Substitutions in a minibinder against a coral VWFA domain-containing protein

The target is a VWFA domain-containing protein from Scleractinia.

Target sequence: MVILLDSSASVPEDVFETTKKFASDLVKRFDTSKDRAHVAVLSYSQYVHTERRFDDDPSQESILKAIDGVNYEGSFSRLDSALDILHNKIFKKKHGARSSRNDVKKVVVVVTDGFSSLGIEFTKKLAGTLKRTGVNVFSVGTSGRVYKAELDELVSKPSEAHQLTRDLTKGAFTKDEVKRFAKEICGKKE

Starting minibinder sequence: SLLFDKLKKLVENPDVDVEEAKKVIEEIKKQGDNFFEVMSILGSPAYLYALAGNKEPAKKVIEVMRFAKKLYGGKYGPRYATPLIEFIEQHLN

In silico complex, binder last:
């Protein structure tokens, strides 16, 4: 599972800290031991930051520490670059991915408001490439006003089953919301 | 909204009507805090024109982006708009 955090200026810095809390709460829902769910963490704004790879220390403590250490960049949104790096680097077996195993579920969770700076056409193209290689794409909306048209192009179908949204200026996701979302991720098999 | 759709049509036409786009952005700003929506609508065609070697329409949309940066003001000018414009300009020859 890849967790991709939008650290662009459209996500206020206090909301970004709440997205890190969501990411930590989500990780706690999975068995991340050696033969179970592997977690990579990236953040993006103008630049894409690989915070941890799939083959890093699999302990929950290590994953949670990596999420806690993610810094806010606060610039423009290169979601296109992030999706490209997922396809060309992160999901390659030479970078710790288990892409050659047929029983390995590939998941990306994008925590964003959907406002990419280079626009929806790049999101459609690059998310389409990921989805065609068997990657299940989910989004977590960070405000009461997300760009739904772009999120619908980003996520796997059916779009409603691959999206969770909350205005994080009004509070974090509940434990029940995180638990239900984690079940959707586990239930998405090819 | 109708105004966002109008802005999009204006900047996706290679004969970019810069003055009409500026007027539409002024009306959009009256509707609230929508800087990032405006930048997303402008950034895509500016970048696509630059990649295609269509320098004239790219420069026109960049002019509209600079207008929007100045009109909205605040911290997002230097943190978001300036680096985005500079990134796109790197693709003009």
């Amino acid at each position: 599972m890849v967790i991709l955090l939008d650290s662009s200026a459209s996500v206020p810095e206090d909301v970004f800290e709440t997205t890190k809390k969501f990411a930590s709460d989500l990780v706690k829902r999975f068995d991340t031991s050696k033969d179970r769910a592997h977690v990579a963490v990236l953040s993006y704004s103008q630049y894409v930051h690989t915070e941890r790879r799939f083959d890093d220390d699999p302990s929950q403590e290590s994953i949670l520490k990596a999420i806690d250490g993610v810094n806010y960049e606060g610039s423009f949104s290169r979601l296109d670059s992030a999706l490209d790096i997922l396809h060309n680097k992160i999901f390659k077996k030479k970078h710790g991915a288990r892409s050659s195993r047929n029983d390995v579920k590939k998941v990306v969770v994008v925590v964003t408001d959907g406002f990419s700076s280079l626009g929806i056409e790049f999101t459609k193209k690059l998310a389409g490439t990921l989805k065609r290689t068997g990657v299940n794409v989910f989004s977590v909306g960070t405000s009461g006003r997300v760009y739904k048209a772009e999120l619908d192009e980003l996520v796997s179908k059916p779009s409603e089953a691959h999206q969770l949204t909350r205005d994080l200026t009004k509070g974090a996701f509940t434990k029940d919301e995180v638990k239900r979302f984690a079940k959707e991720i586990c239930g998405k098999k090819e | 909204s109708l105004l966002f759709d109008k802005l999009k049509k204006l900047v996706e036409n290679p004969d970019v009507d810069v003055e009409e786009a500026k007027k539409v952005i002024e009306e959009i700003k009256k509707q609230g805090d929508n800087f990032f929506e405006v930048m997303s609508i402008l950034g895509s065609p500016a970048y696509l024109y630059a990649l295609a070697g269509n320098k004239e329409p790219a420069k026109k949309v960049i002019e509209v982006m600079r207008f929007a940066k100045k009109l909205y003001g605040g911290k997002y000018g230097p943190r978001y708009a300036t680096p985005l414009i500079e990134f796109i300009e790197q693709h003009l020859n």

All structures and binding outcomes described here are computed predictions rather than measurements.

1. The first variant carries I41V in helix 3 of the binder, where I41 makes no consistent contact with the target. Predicted affinity is essentially unchanged, and the starting design remains the baseline. V41 does not engage the target either, so the loss of one methylene group here appears to matter little.

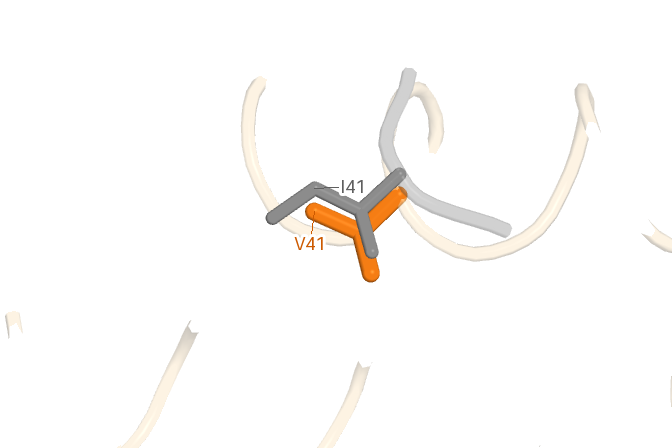
The I41V site, with the old side chain in gray and the new one in orange; target residues, blue in close-ups, are too distant to be drawn here. Here and below, any dashes link polar atoms that lie close in one sampled model; the discussion ignores those that don't recur across predictions.

2. E37Q and M39Q in helix 3 are combined with R79K in helix 5. E37 lies against target F115 and forms a salt bridge with target R145, M39 grazes target S117, and R79 hydrogen-bonds to the target loop at E73, G74 and S75. The variant is predicted to bind far more weakly and is discarded. No reliable bound arrangement emerges. Lysine may be unable to reproduce the spread of hydrogen bonds offered by arginine's guanidinium group, but the three effects cannot be separated.

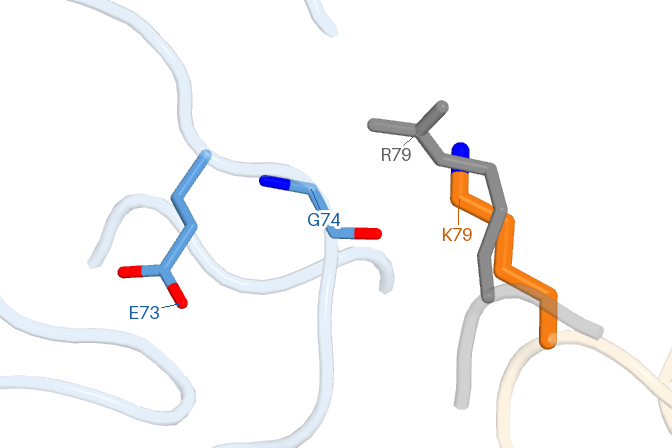
R79K beside target E73 and G74.

3. S44D and Y47V both alter helix 3, where S44 hydrogen-bonds to the backbone of target L118 and Y47 rests against target L118 and F122. Predicted affinity is far lower, so the baseline stands. The binder cannot be placed with confidence. Plausibly, a carboxylate is costly to bury where a neutral hydroxyl sat, and valine is too short to cover the hydrophobic patch.

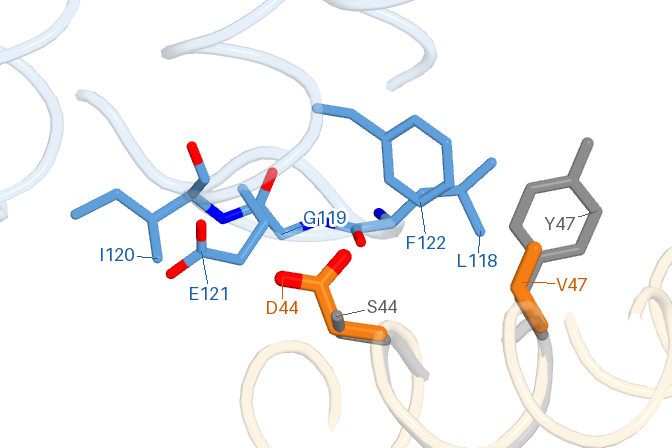
S44D and Y47V superimposed on the baseline pose, with target L118, G119, I120, E121 and F122.

4. This variant joins L48M in helix 3 to Y80L and P83Y in helix 5. L48 contacts target F122 and P83 contacts target F76, while Y80 lies against target A9 and F76 and hydrogen-bonds to target S117. Binding is predicted to be much weaker, and none of the substitutions is kept. The modelled complex is too uncertain to assign contacts. Leucine lacks tyrosine's ring and hydroxyl, and a bulky residue at position 83 could crowd target F76, though neither cause is isolated.

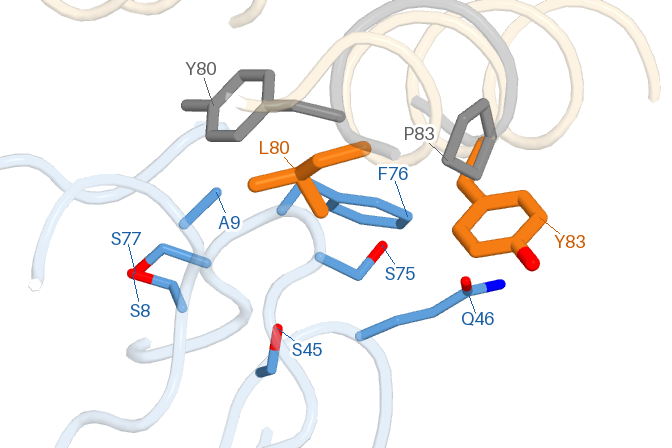
Y80L and P83Y overlaid on the baseline pose, with target S8, A9, S45, Q46, S75, F76 and S77.

5. D33G falls in a binder loop, E37R in helix 3 and H91Q in helix 5. Both acidic residues engage target R145, D33 through a backbone hydrogen bond and E37 through its salt bridge, whereas H91 has no stable target partner. Predicted affinity is higher, and all three substitutions enter the baseline. R37 still lies against target F115, while G33 and Q91 make no lasting contact. Binder Y80 gains packing against target S117, and binder R79 loses its bond to target E73. The salt bridge thus seems dispensable. Arginine's long side chain may suit the aromatic surface, although the gain cannot be assigned to it alone.

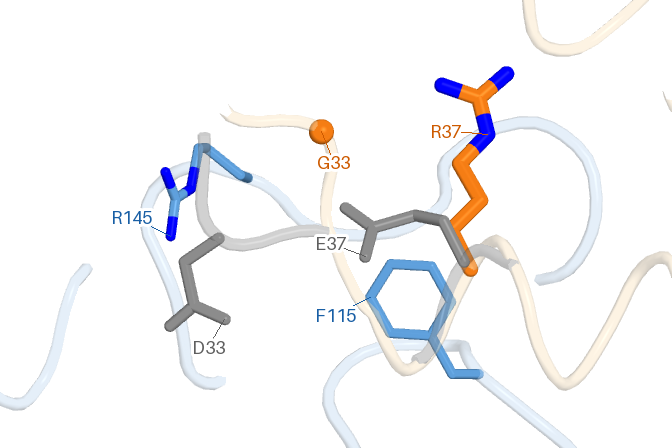
E37R and D33G with target F115 and R145.

6. Y47F removes the hydroxyl from the ring that covers target L118 and F122, and L84E replaces a helix 5 leucine seated against target F76 and S117. The pair is predicted to bind far more weakly and is not retained. No dependable pose is found. Burying a charge beside target F76 seems the likelier cause, since Y47F preserves the aromatic ring, but neither substitution is tested alone.

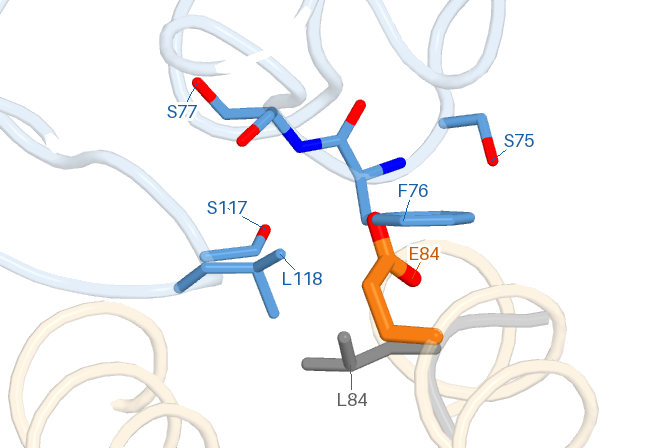
L84E placed on the baseline pose, among target S75, F76, S77, S117 and L118.

7. Y49H in helix 3 and N93Q at the binder's C-terminus replace residues with no persistent target contact. This variant is predicted to bind more tightly and becomes the baseline. Neither new side chain engages the target, although binder G32 gains a backbone hydrogen bond to target R145. A small adjustment of the binder's fold is possible, but contacts at the substituted sites do not explain the result.

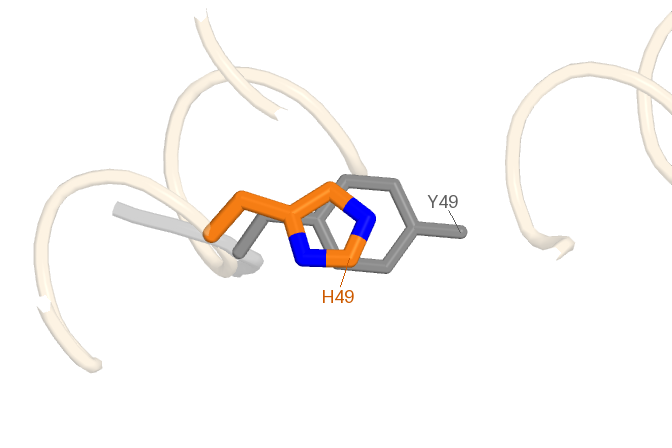
The Y49H site, with no target residue near enough to be drawn.

8. Y80V and P83L change two helix 5 residues that share target F76, with Y80 also touching target A9 and hydrogen-bonding to target S117. Predicted affinity is much lower, leaving the baseline as it was. V80 contacts target A9, S75 and F76, and L83 still meets F76, but the bond to S117 is gone. Binder Y76 also leaves target A9, while binder K8 gains a salt bridge with target E121. As in variant 4, the result suggests that an aliphatic residue substitutes poorly for Y80, though both variants also replace P83.

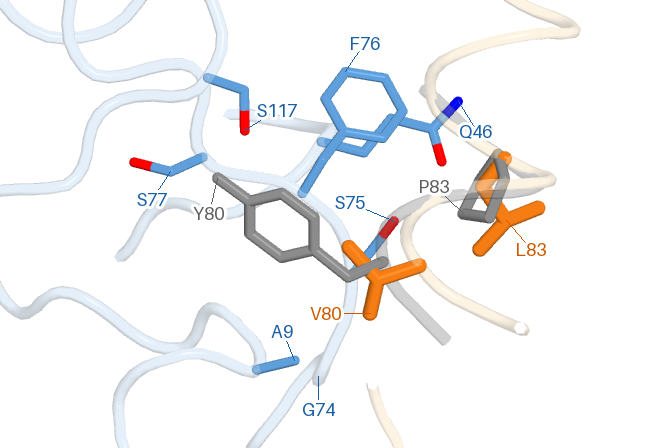
Y80V and P83L with target A9, Q46, G74, S75, F76, S77 and S117.

9. F36L, R37Q and G43H all lie in helix 3. F36 covers target A9, S10 and F115, R37 lies along target F115 and Y147, and G43 only brushes target S117 and L118. The variant is expected to bind far more weakly and is set aside. Its position on the target is unresolved. Histidine may not fit the space that glycine leaves, and the smaller residues at 36 and 37 may also loosen packing around target F115.

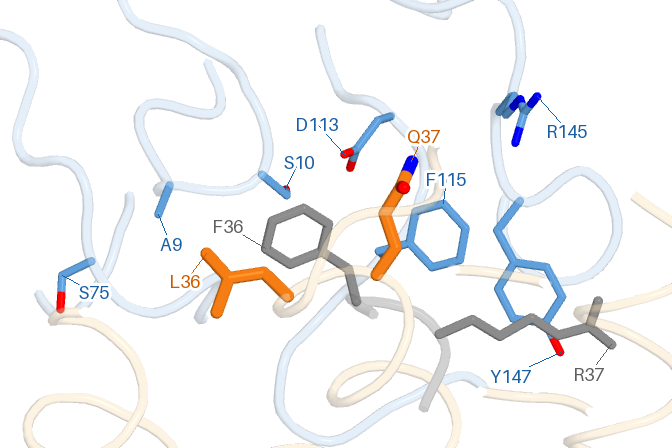
F36L and R37Q with target A9, S10, S75, D113, F115, R145 and Y147.

10. R37P alone replaces the arginine that contacts target F115 and Y147. Predicted affinity is lower, and arginine stays. P37 keeps the contact with F115 but does not reach Y147. Nearby, binder N34 and F36 lose target F115 and binder G32 loses its bond to target R145, although binder R79 gains a backbone hydrogen bond to target S75. Proline's short, constrained ring probably both reduces coverage and disturbs the start of helix 3.

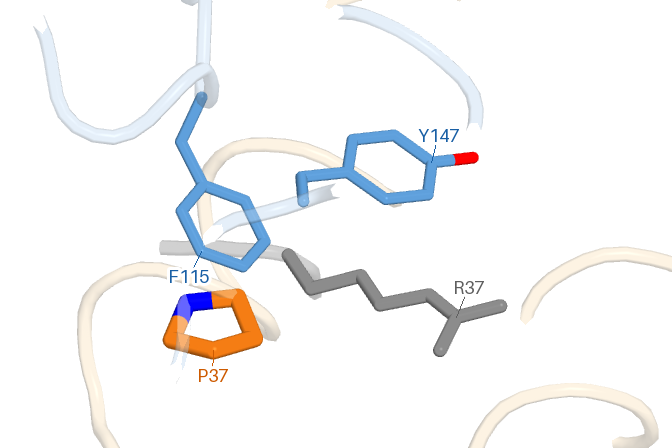
R37P next to target F115 and Y147.

11. Three aromatic residues change in F36L, Y76F and F87L. F36 contacts target A9, S10 and F115, while in helix 5 Y76 touches target A9 and F87 meets target F76 and R78. Weaker binding is predicted, so the baseline is unaltered. F76 of the binder keeps its contact and L87 adds target L118, but L36 reaches only A9. Despite gains elsewhere, including binder L51 against target F122, the hydrogen bonds from binder G32 to target R145 and binder S40 to target S116 disappear. These losses cluster around position 36, which points to F36L without isolating it.

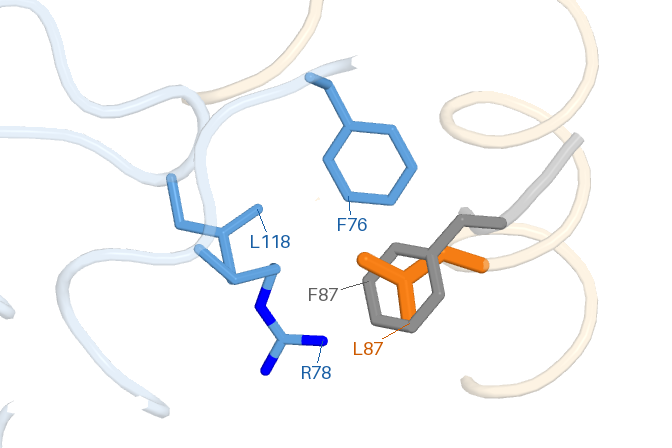
F87L with target F76, R78 and L118.

12. R37A and R79L remove two arginines, the first lying against target F115 and Y147 and the second hydrogen-bonding to the backbone of target E73 and G74. Predicted affinity is probably lower, and the variant is not adopted. A37 retains only F115, which binder N34 no longer touches. L79 makes a backbone hydrogen bond to target S75, but its side chain has no donor for E73 or G74. Either reduced coverage or the missing bonds could account for a decline.

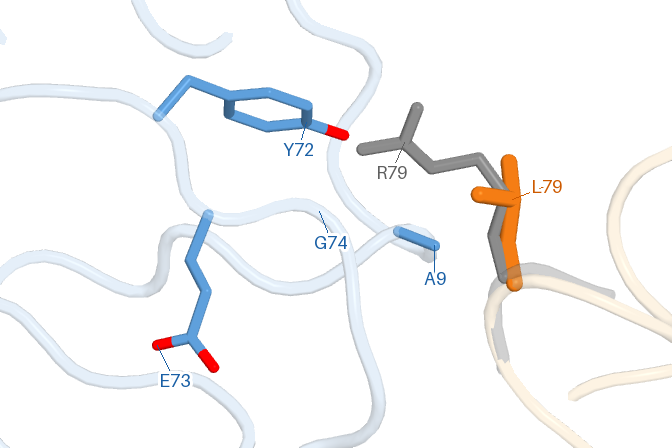
R79L with target A9, Y72, E73 and G74.

13. R37Y is paired with Y47S, altering the helix 3 residues that face target F115 and Y147 and target L118 and F122, respectively. The variant is predicted to bind more weakly and is dropped. Y37 preserves both of arginine's contacts, whereas S47 touches F122 but loses L118. Poorer coverage of that hydrophobic patch is the simpler explanation, although a cost from R37Y is not excluded.

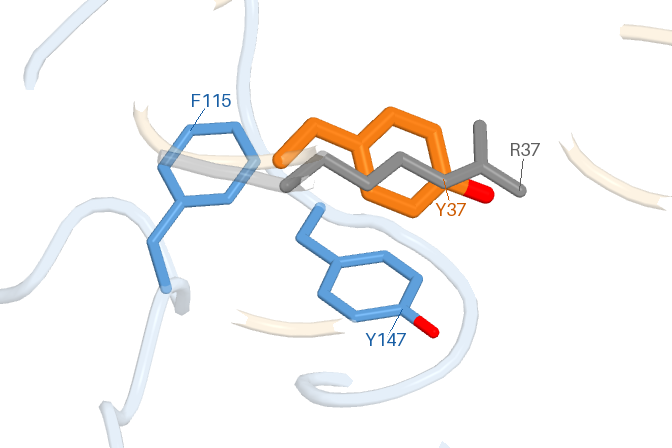
R37Y alongside target F115 and Y147.

14. R66K exchanges one basic residue for another in helix 4, where R66 has no regular contact with the target. Predicted affinity is higher, and K66 is carried forward. Lysine makes no such contact either, so although the gain belongs to this single substitution, direct contacts do not account for it.

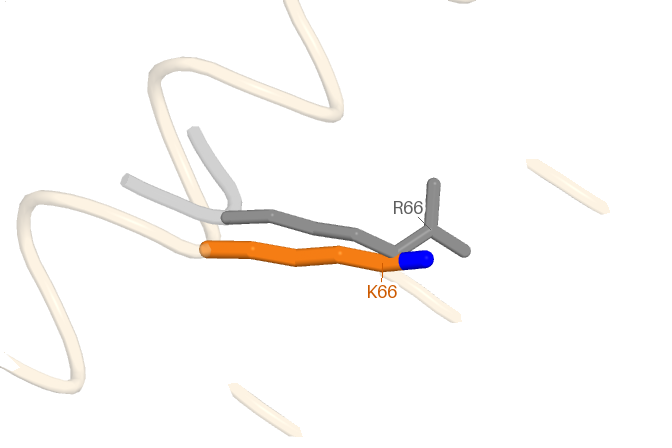
The R66K site, with no target residue within drawing distance.

15. F36Y, S44Q and F87M span both interface helices. In the baseline, F36 covers target A9, S10 and F115, S44 bonds to the backbone of target L118, and F87 contacts target F76 and L118. The combination has lower predicted affinity and is not kept. Yet each new residue gains partners: Y36 bonds to the backbone of target A9, M87 adds target R78, and Q44 bonds to the backbone of target I120 and E121 while lying against L118, E121 and F122. Meanwhile, binder Y76 loses target P12 and E13, and binder Y80 loses target S10. The larger residues at 36 and 44 may gain local contacts at the expense of the fit of helix 5.

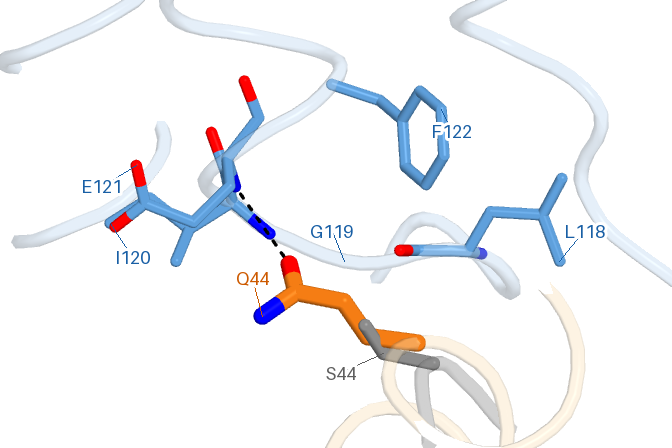
S44Q beside target L118, G119, I120, E121 and F122.

16. S44R and Y47S are combined with Y80F. S44 bonds to the backbone of target L118, Y47 covers target L118 and F122, and Y80 sits among target S8, A9, S10, F76 and S77 while bonding to S117. Binding is predicted to be weaker, and the baseline holds. The binder shifts on the target: R44 bonds to the backbone of target S116, S47 keeps only F122, and F80 meets target Q46, S75 and F76. Binder F36 leaves target S10 and gains S75 and F76. Added bulk at 44, the missing ring at 47 and the missing hydroxyl at 80 could each promote this displacement.

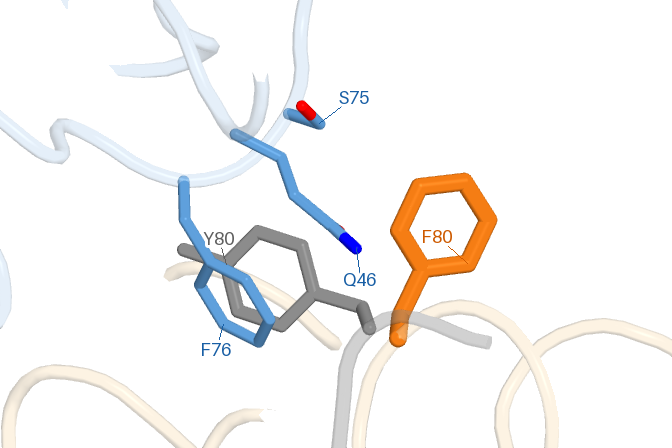
Y80F with target Q46, S75 and F76, the baseline binder being superimposed on the variant's pose.

17. F36M alone replaces the ring that contacts target A9, S10 and F115. Predicted affinity is far lower, and phenylalanine is retained. M36 still touches S10 and F115 but loses A9. Binder Y76 loses target P12 and E13 and binder Y80 loses target S10, although binder F87 gains target R78. The flat, rigid phenyl ring probably supports the neighbouring helix 5 contacts in a way that flexible methionine cannot.

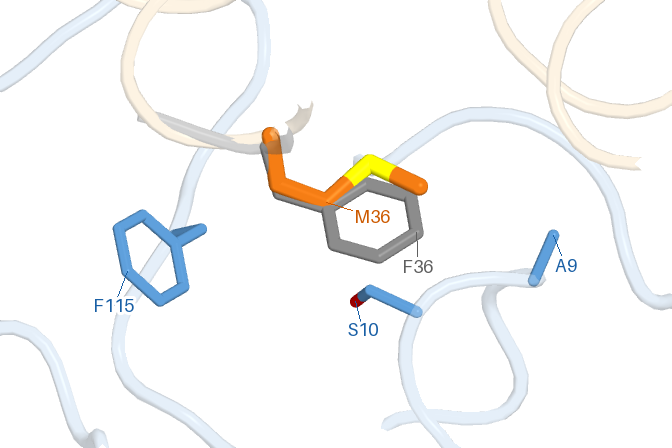
F36M with target A9, S10 and F115.

The best design overall is variant 14, which carries D33G, E37R, Y49H, R66K, H91Q and N93Q. It is predicted to bind far more tightly than the starting design, and its interface is modelled with confidence.

Final minibinder sequence: SLLFDKLKKLVENPDVDVEEAKKVIEEIKKQGGNFFRVMSILGSPAYLHALAGNKEPAKKVIEVMKFAKKLYGGKYGPRYATPLIEFIEQQLQ

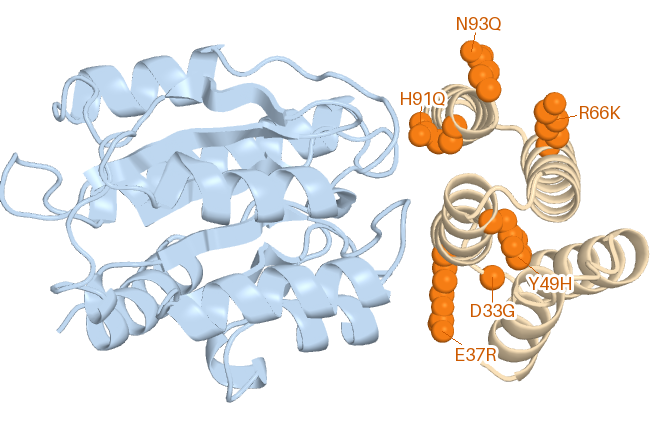
The whole final complex, with the target in pale blue, the binder in pale orange and the side chains that differ from the start as orange spheres.

For this target, the predictions favor two helices that cover exposed hydrophobic residues while hydrogen-bonding to the adjacent loops. On helix 3, the best-supported choice is phenylalanine at 36, against target A9, S10 and F115. A long side chain at 37, here arginine, spans target F115 and Y147 and need not form a salt bridge with target R145. Small serines at 40 and 44 bond to the backbone of target S116 and L118, and the large Y47 and L48 cover the patch formed by target L118 and F122.

On helix 5, the favored arrangement has tyrosine at 80, with its ring against target A9 and F76 and a hydrogen bond to target S117. Nonpolar P83, L84 and F87 surround target F76, R79 bonds to the backbone of target G74, and Y76 reaches target A9, P12 and E13. Most of these preferences are inferred from modelled contacts and combined substitutions, so they are less certain than those tested singly.

The predictions disfavor methionine at 36 and proline at 37, as well as combinations that shrink the aromatic residues at 36, 47 or 80, put a charge at 44 or 84, or add bulk at 43, 44 or 83. Extra local contacts do not ensure higher predicted affinity. The modelled gains come with the aromatic core intact, from substitutions at the edge of the interface or away from it.